Engineer: The target is a phage integrase family protein: MHAGTLNDFQNHLLGRGLAPATAGVYLGHVRRFLAWVEGTHGEADVAAVTSLDVADYRRHLLKDRKPATVNNALDALSSFFAWAKDAGLVQADPTDGVRRAQEERGAPRWLTRREVGALVRAVQKHGSKRDQALVTLLLHTGLRVSEAVGLKTQDAVIRERSGHVIVRRGKGEKYREVPLNVTARKALQDWLAAHPGGPWLFPGRGEAPLTRWAAEKMFAKLGRLAGVEVTPHKLRHTFCKMLVDAGESLDRVAVLAGHANLNTTARYTRPGVQDLERAVEKLAWE

The starting design is an 89-residue minibinder: SLLDIINDFYDELDELIEKYGDNIDDAMFMIFRLHIEQIKKKYKGNEKKIIKEIIKITKKAIKEVEGDPKEFQRLFKKFLKALEKELKK

In silico complex, binder last:
Amino acid sequence: MHAGTLNDFQNHLLGRGLAPATAGVYLGHVRRFLAWVEGTHGEADVAAVTSLDVADYRRHLLKDRKPATVNNALDALSSFFAWAKDAGLVQADPTDGVRRAQEERGAPRWLTRREVGALVRAVQKHGSKRDQALVTLLLHTGLRVSEAVGLKTQDAVIRERSGHVIVRRGKGEKYREVPLNVTARKALQDWLAAHPGGPWLFPGRGEAPLTRWAAEKMFAKLGRLAGVEVTPHKLRHTFCKMLVDAGESLDRVAVLAGHANLNTTARYTRPGVQDLERAVEKLAWE
Amino acid sequence: SLLDIINDFYDELDELIEKYGDNIDDAMFMIFRLHIEQIKKKYKGNEKKIIKEIIKITKKAIKEVEGDPKEFQRLFKKFLKALEKELKK
């Protein structure tokens, strides 16, 4: 519908140094707005968008979205229309004068217990078994998404009452063993029983692994369905926060999160495998 | 305000983490944020104590980020300066 204009905007964002993932988020917001305008008025011409259209969209989003989410959409629209004005596509920026939704500063960089529940329900309802296993793995291990999509099936070692994943970092010994609690073990076992074959724990298209980008898009989609802002970094932070809330020391959380500097733990006894296993079991569901 | 200083720091830190991606040890920065949140919770109602405790861990973190891109040390020093100014009020 507006493919040429959106492609030009994407090139503008990338040319100014935005990460491709960030540019993609901006484009998604603009696409959704333009689709909403077309659905509301029967057609969408970028040059015909008014400040009333933007204000109405703000009101529309506020019906079921948090102010922070609404403001993210408005920021993307402001970026788009500022660019469009400079490019001669519109005569005035219709986002000028549209107020941001009130939000409390200091919103946490992690999901609440309720938000985790909403995400889990969304992946159960809308996601594949692969998607369910990946979401559960990240929430219960705190892996980086790049680490998770790089796992091979043999890297998931699951036993009767224990298990771990082998995560490679690419230097020296270059790996760590991350314990799996009962919740993560069950999710991986269920997925492995349905696994299509091949070397990758989370396969993508053909014989390739799921890409980091595809995983990020999946999280963004599930987040929209759950009414929650979800990124892989936010899930990793949520894991750490849940451990702290369960009473774990910051030193133990750092080890579980894969912190490379061991100096904090070297002056005391290092956490043993059983100590780390007990820590993550506190996060098990039920 | 203290909340503004902390939130500006968090926003700038997120930008740097996004910029460098897997080329940095992001666990250290997540733990630093959690430490700040623990301090805020432990000393709720005593803003000067909160600021003093955050200054202590920030000074320590400046040494720990010497091996990271220079933008991180600059950010942490900027944060320290803002905290010290706020403490004097």
């Amino acid at each position: 519908m507006h493919a040429g204009t959106l492609n030009d905007f994407q090139n503008h964002l990338l040319g100014r140094g935005l990460a491709p993932a960030t540019a993609g988020v901006y484009l998604g917001h603009v696409r959704r707005f333009l689709a909403w305008v077309e659905g509301t008025h029967g057609e969408a011409d970028v040059a015909a968008v008014t400040s009333l259209d933007v204000a109405d969209y703000r009101r529309h989003l506020l019906k079921d979205r948090k102010p922070a989410t609404v403001n993210n959409a408005l920021d993307a629209l402001s970026s788009f229309f500022a660019w469009a004005k400079d490019a001669g596509l519109v005569q005035a920026d219709p986002t000028d004068g549209v107020r941001r939704a009130q939000e409390e500063r200091g919103a946490p960089r992690w999901l609440t217990r309720r938000e985790v529940g909403a995400l889990v329900r969304a992946v159960q309802k809308h996601g594949s078994k692969r998607d369910q296993a990946l979401v559960t793995l990240l929430l219960h291990t705190g892996l980086r998404v790049s680490e998770a999509v790089g796992l091979k099936t043999q890297d998931a070692v699951i036993r009767e009452r224990s298990g771990h994943v082998i995560v490679r970092r690419g230097k020296g010994e270059k790996y760590r063993e991350v314990p799996l609690n009962v919740t993560a073990r069950k999710a991986l076992q269920d997925w492995l029983a349905a696994h299509p074959g091949g070397p990758w724990l989370f396969p993508g298209r053909g014989e390739a692994p799921l890409t980091r980008w595809a995983a990020e898009k999946m999280f963004a989609k599930l987040g929209r369905l759950a009414g929650v802002e979800v990124t892989p970094h936010k899930l990793r932070h949520t894991f750490c926060k849940m451990l702290v809330d369960a009473g774990e020391s910051l030193d133990r959380v750092a080890v579980l999160a894969g912190h490379a500097n061991l100096n904090t733990t070297a002056r005391y006894t290092r956490p043993g495998v059983q100590d780390l296993e007990r820590a993550v079991e506190k996060l098990a569901w039920e | 305000s203290l909340l503004d200083i902390i939130n500006d720091f968090y926003d700038e830190l997120d930008e740097l983490i996004e910029k460098y991606g897997d080329n940095i040890d992001d666990a250290m920065f997540m733990i630093f944020r959690l430490h700040i949140e623990q301090i805020k919770k432990k000393y709720k109602g005593n803003e000067k104590k909160i600021i003093k405790e955050i200054i202590k861990i920030t000074k320590k973190a400046i040494k720990e980020v010497e091996g990271d891109p220079k933008e991180f040390q600059r950010l942490f020093k900027k944060f320290l300066k803002a905290l010290e100014k706020e403490l004097k009020k």

How does it sit?

Analyst: Every structure and outcome here is a computed prediction, untested by experiment. The binder's second helix lays Ala27, Met30, Ile31 and Leu34 against target helices, among them the stretch bearing His237 and Cys240. Binder Asp25 and Asp26 pair with target Arg144, while acids on the first helix reach target Arg105 and Arg109.

Engineer: Binder Asp26, at the start of helix 2, forms salt bridges with target Arg144 and Arg236. What does Asp26→Glu do?

Analyst: The mutant scores below the starting design, which remains the current lead. Glutamate keeps target Arg236 and hydrogen-bonds to His233, but loses Arg144. The longer side chain probably places the charge poorly for sharing between the arginines.

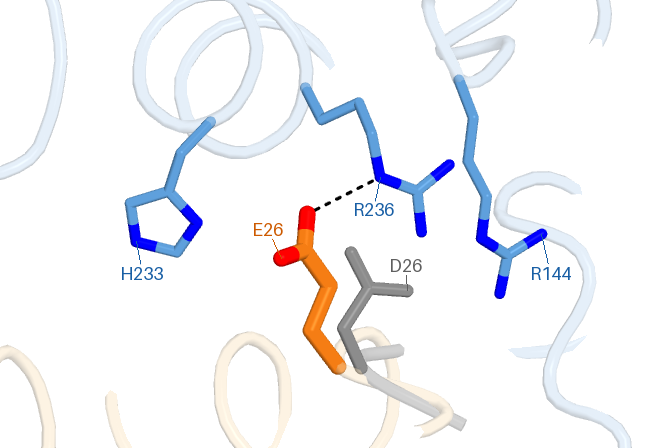
Asp26→Glu, with the old side chain in gray, the new one in orange, and target Arg144, His233 and Arg236 in blue. Each close-up shows one of several predicted models, with close polar atoms joined by dashes; a bond that most other predictions lack is treated as absent in the text.

Engineer: What about Asn7→Ile + Ile17→Arg + Ala27→Asp? On helix 1, Asn7 grazes target Gly106 and Arg109, and Ile17 grazes target His233. Ala27 rests against target Ala257 and His259.

Analyst: It ranks far lower, and the binder cannot be placed reliably. A charge in alanine's snug site may be responsible, but the mutations cannot be judged separately.

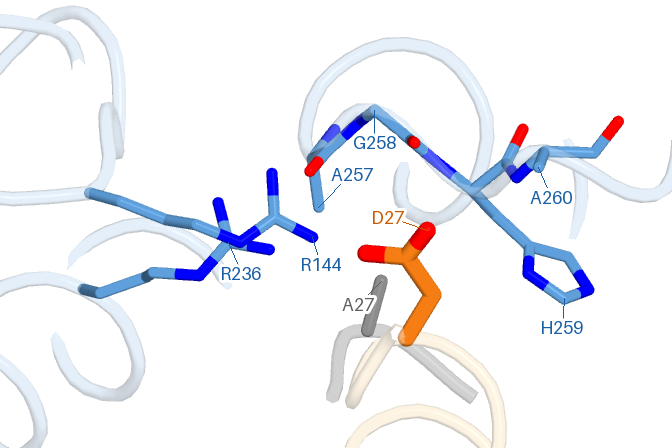
Ala27→Asp laid onto the earlier pose, near target Arg144, Ala257 and His259.

Engineer: And Asp4→Thr + Ile24→Ala + Met30→Gln? Asp4 pairs with target Arg105, Ile24 in the loop before helix 2 brushes target Arg144, and Met30 lies against target Arg236, His237 and Cys240.

Analyst: This is predicted to impair binding severely. No dependable arrangement emerges. I suspect the polar amide at position 30, though either accompanying mutation could contribute.

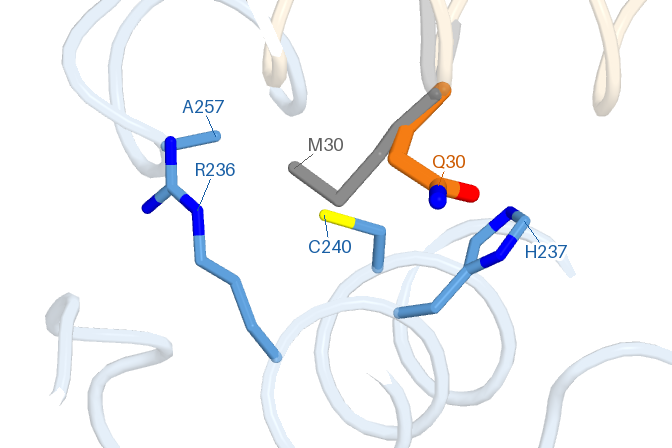
Met30→Gln laid onto the earlier pose, with target Arg236, His237, Cys240 and Ala257.

Engineer: Back at the aspartate bridging target Arg144 and Arg236, how does Asp26→Ser fare?

Analyst: The modelled interaction gets much weaker. Serine hydrogen-bonds to target His233, but the salt bridges vanish. The binder shifts, separating its Glu37 from target Trp110 and its Gln38 from target Val244. Together with the glutamate result, this suggests that both charge and reach matter here.

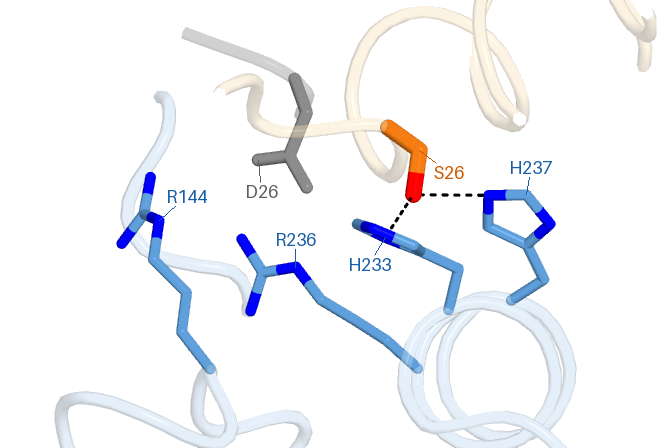
Asp26→Ser among target Arg144, His233, Arg236 and His237.

Engineer: Farther along helix 2, Glu37 leans on target Trp110. What happens with Glu37→Ser?

Analyst: It ranks lower. Serine makes no lasting contact, and the binder sits differently. Glutamate's methylene groups probably give the tryptophan ring a surface that serine is too short to supply.

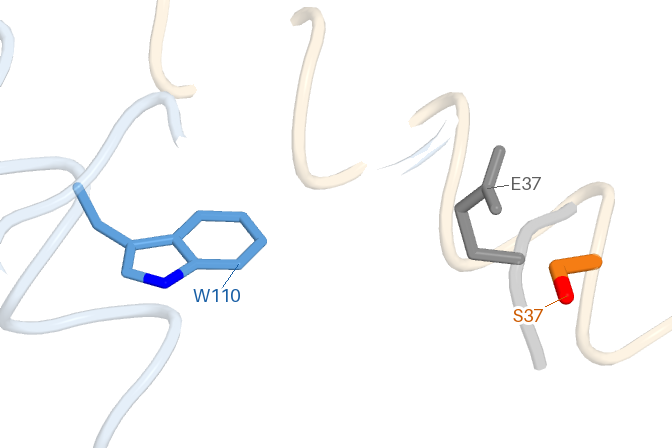
Glu37→Ser beside target Trp110.

Engineer: Consider Ile24→Val + Asp25→Gly + His35→Gln. Ile24 brushes target Arg144. Its loop neighbour Asp25 pairs with that arginine and hydrogen-bonds to target His259 and the Ala260 backbone. His35, on helix 2, touches target Leu250.

Analyst: The combination is predicted to destabilize the complex. Binder Val24 and Gln35 keep their predecessors' contacts, whereas Gly25 only skims target Arg144. Losing the aspartate's polar network is the likeliest cause, and glycine may also loosen the loop, but that mutation is not isolated.

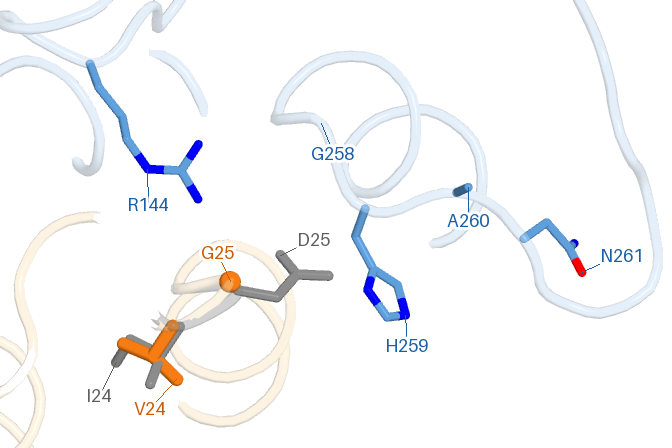
Asp25→Gly and Ile24→Val, with target Arg144, His259 and Ala260.

Engineer: What if Met30→Asp replaces the methionine lying against target Arg236, His237 and Cys240?

Analyst: That scores below the current lead. The binder adopts another pose, in which Asp30 pairs with target Arg109 and hydrogen-bonds to target His237. These polar contacts apparently cannot make up for the lost nonpolar packing.

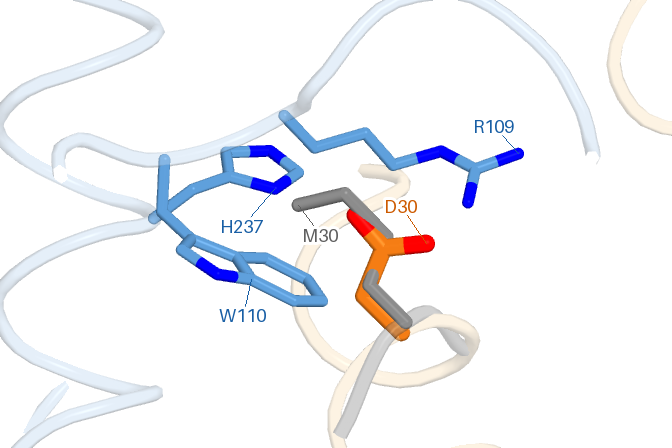
Met30→Asp with target Arg109, Trp110 and His237, the old binder laid onto the new pose.

Engineer: Binder Leu34 nestles among target Trp110, His237, Cys240 and Lys241. How about Leu34→Tyr?

Analyst: The mutant ranks far lower. Tyrosine meets target Val244 and Leu250 instead, with the binder docked differently. Its large, hydroxyl-bearing ring probably does not fit the space leucine fills.

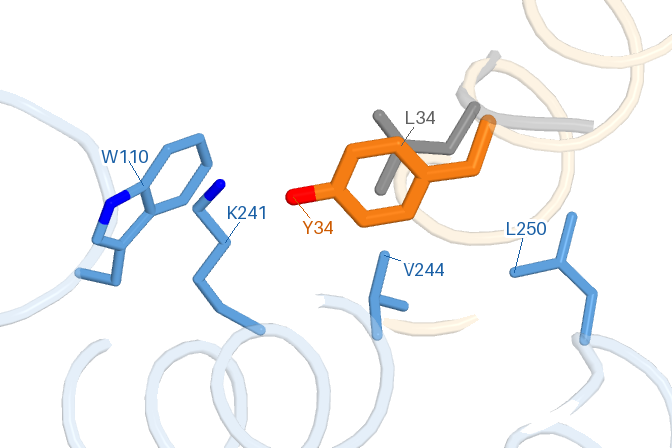
Leu34→Tyr with target Trp110, Lys241, Val244 and Leu250, the old binder laid onto the new pose.

Engineer: And Met30→Ala, at the site facing target Arg236, His237 and Cys240?

Analyst: The modelled interaction weakens. Of those partners, alanine retains only His237. The binder shifts, bringing its Asp26 against target His233 and taking its Gln38 off target Val244. Being nonpolar seems insufficient without the bulk to fill the site.

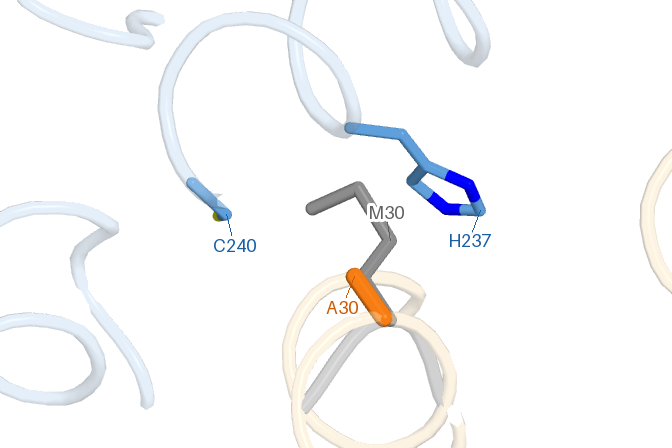
Met30→Ala with target His237 and Cys240, the old binder laid onto the new pose.

Engineer: Met28, early in helix 2, rests on target His259. What comes of Met28→Gln?

Analyst: It scores above the starting design and becomes the current lead. Glutamine hardly reaches target His259, so the contacts do not explain the gain. A polar residue may simply suit this edge of the interface.

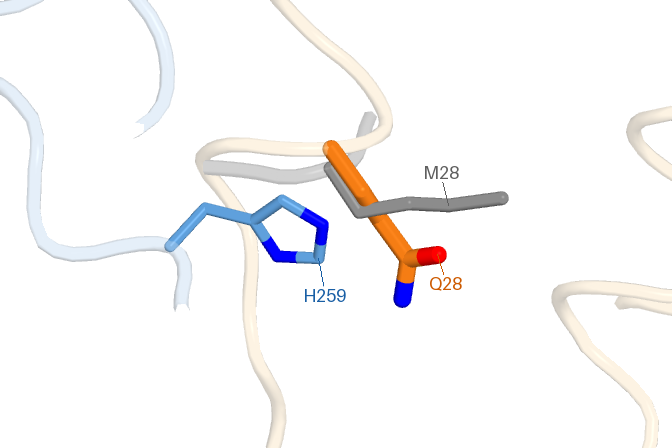
Met28→Gln beside target His259.

Engineer: With Gln28 carried forward, what about Asp8→Asn + Leu34→Val + Glu37→Leu? Asp8, on helix 1, pairs with target Arg105. Leu34 now touches target Trp110, Cys240, Lys241 and Val244, and binder Glu37 shares that tryptophan.

Analyst: This is predicted to destabilize the complex greatly. Asn8 loses the salt bridge and merely grazes target Gln102. Val34 meets target Cys240, Val244 and Leu250, leaving Trp110 and Lys241 to binder Leu37. The pose shifts, and binder Asp25 gains a salt bridge to target Arg144. Shorter valine may underfill leucine's site, but the removal of the acids could matter too.

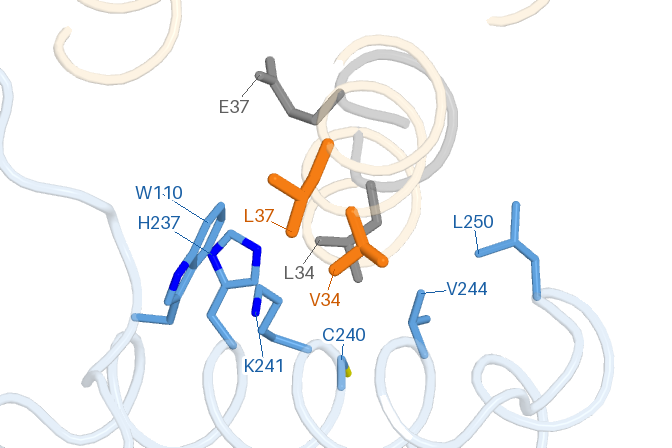
Leu34→Val and Glu37→Leu, with target Trp110, Cys240, Lys241, Val244 and Leu250.

Engineer: In the current lead, Ile24 hydrogen-bonds through its backbone to target Arg144. What does Ile24→Gln do alone?

Analyst: It ranks lower. The binder shifts, and that hydrogen bond gives way to a glancing contact. Since the bond comes from the backbone, isoleucine may help indirectly by holding the loop in shape.

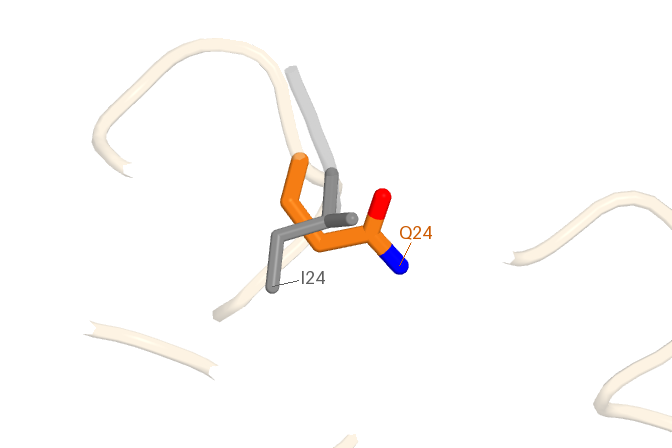
Ile24→Gln, with no target residue close enough to be drawn.

Engineer: How does Met30→Ile do where methionine touches target Arg236, His237 and Cys240?

Analyst: It is predicted to improve binding, and joins Gln28 in the current lead. Isoleucine keeps those partners and adds target His233. Its branched, hydrophobic side chain plausibly fills the site with less flexibility than methionine, supplying packing that alanine and aspartate cannot.

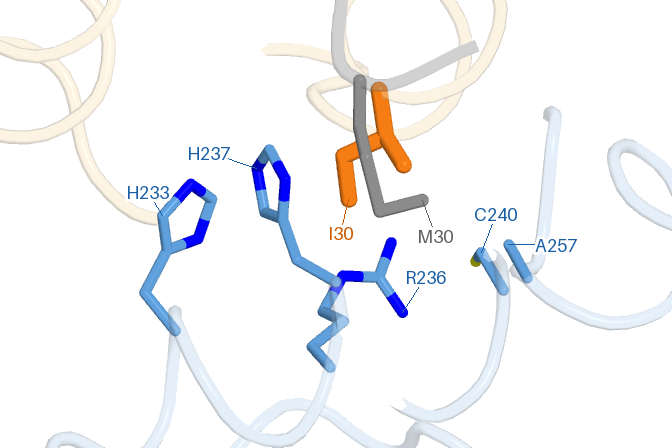
Met30→Ile among target His233, Arg236, His237 and Cys240.

Engineer: Its neighbour Ile31 sits against target Leu250, Val253 and Ala254. What about Ile31→Arg?

Analyst: The mutant scores below the current lead. Arginine keeps target Leu250 and Ala254, reaches Leu262 and pairs with Asp251, but loses Val253. This nonpolar patch probably favors a compact hydrocarbon enough to outweigh the new salt bridge.

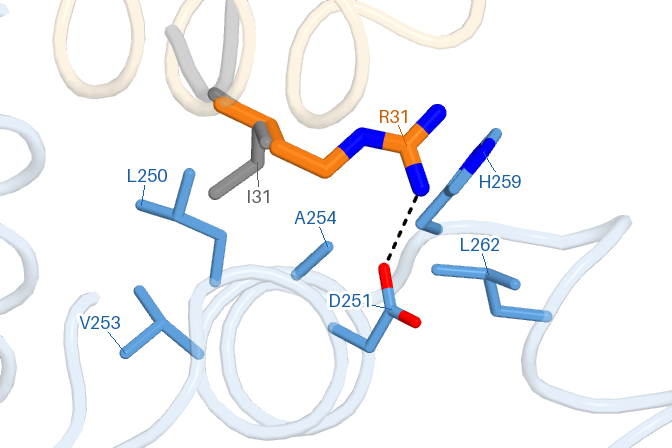
Ile31→Arg with target Leu250, Asp251, Val253, Ala254 and Leu262.

Engineer: And Asp4→Asn + Asp14→Glu + Arg33→Gln? On helix 1, Asp4 pairs with target Arg105, and binder Asp14 with target Arg109. Binder Arg33, on helix 2, lies close to that same Arg109.

Analyst: The modelled interaction gets stronger, making this the current lead. Asn4 has no stable contact, Glu14 hydrogen-bonds to target His233, and Gln33 hydrogen-bonds to target Arg109 while resting on target His237. Binder Asp25 also regains its salt bridge to target Arg144. Relieving repulsion between the arginines at binder position 33 and target position 109 is a plausible reason, though no single mutation can take the credit.

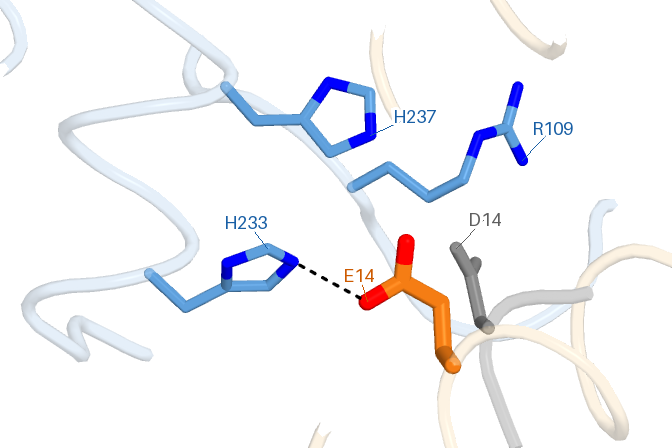
Asp14→Glu with target Arg109, His233 and His237.

Engineer: Which design ranks highest overall?

Analyst: The one carrying Asp4→Asn + Asp14→Glu + Met28→Gln + Met30→Ile + Arg33→Gln. It scores far above the start, and its interface is predicted with confidence.

Its sequence is: SLLNIINDFYDELEELIEKYGDNIDDAQFIIFQLHIEQIKKKYKGNEKKIIKEIIKITKKAIKEVEGDPKEFQRLFKKFLKALEKELKK

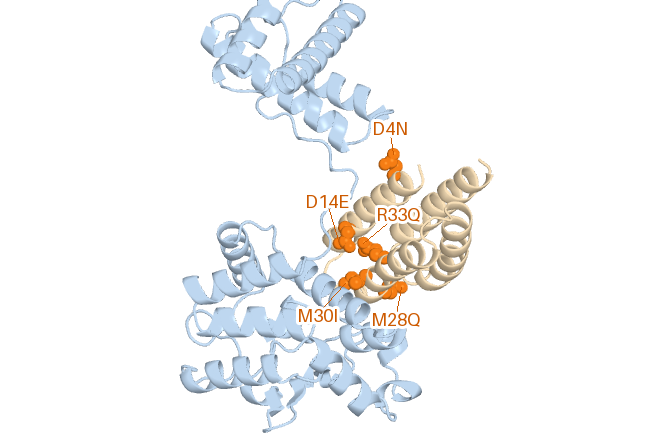
The whole final complex, with the target pale blue, the binder pale orange, and side chains that differ from the start as orange spheres.

Engineer: What does this target want from a binder?

Analyst: The predictions favor a helix with a closely fitted hydrophobic face and acids at its start. On the binder, that means isoleucine at 30 against target His237 and Cys240, isoleucine at 31 on the patch around target Val253, and leucine at 34 beside target Trp110, with a long side chain at 37 also reaching that ring. Binder position 26 favors aspartate, bridging target Arg144 and Arg236, while isoleucine suits loop position 24 and glutamine suits 28.

Less certainly, because the evidence comes from combined mutations, they favor keeping binder Asp25 and the small Ala27, and placing a neutral hydrogen-bonding residue at 33 near target Arg109.

They disfavor lengthening or neutralizing binder Asp26, putting aspartate or alanine at 30, arginine at 31 or a bulky ring at 34, and trading hydrophobic packing for a new salt bridge.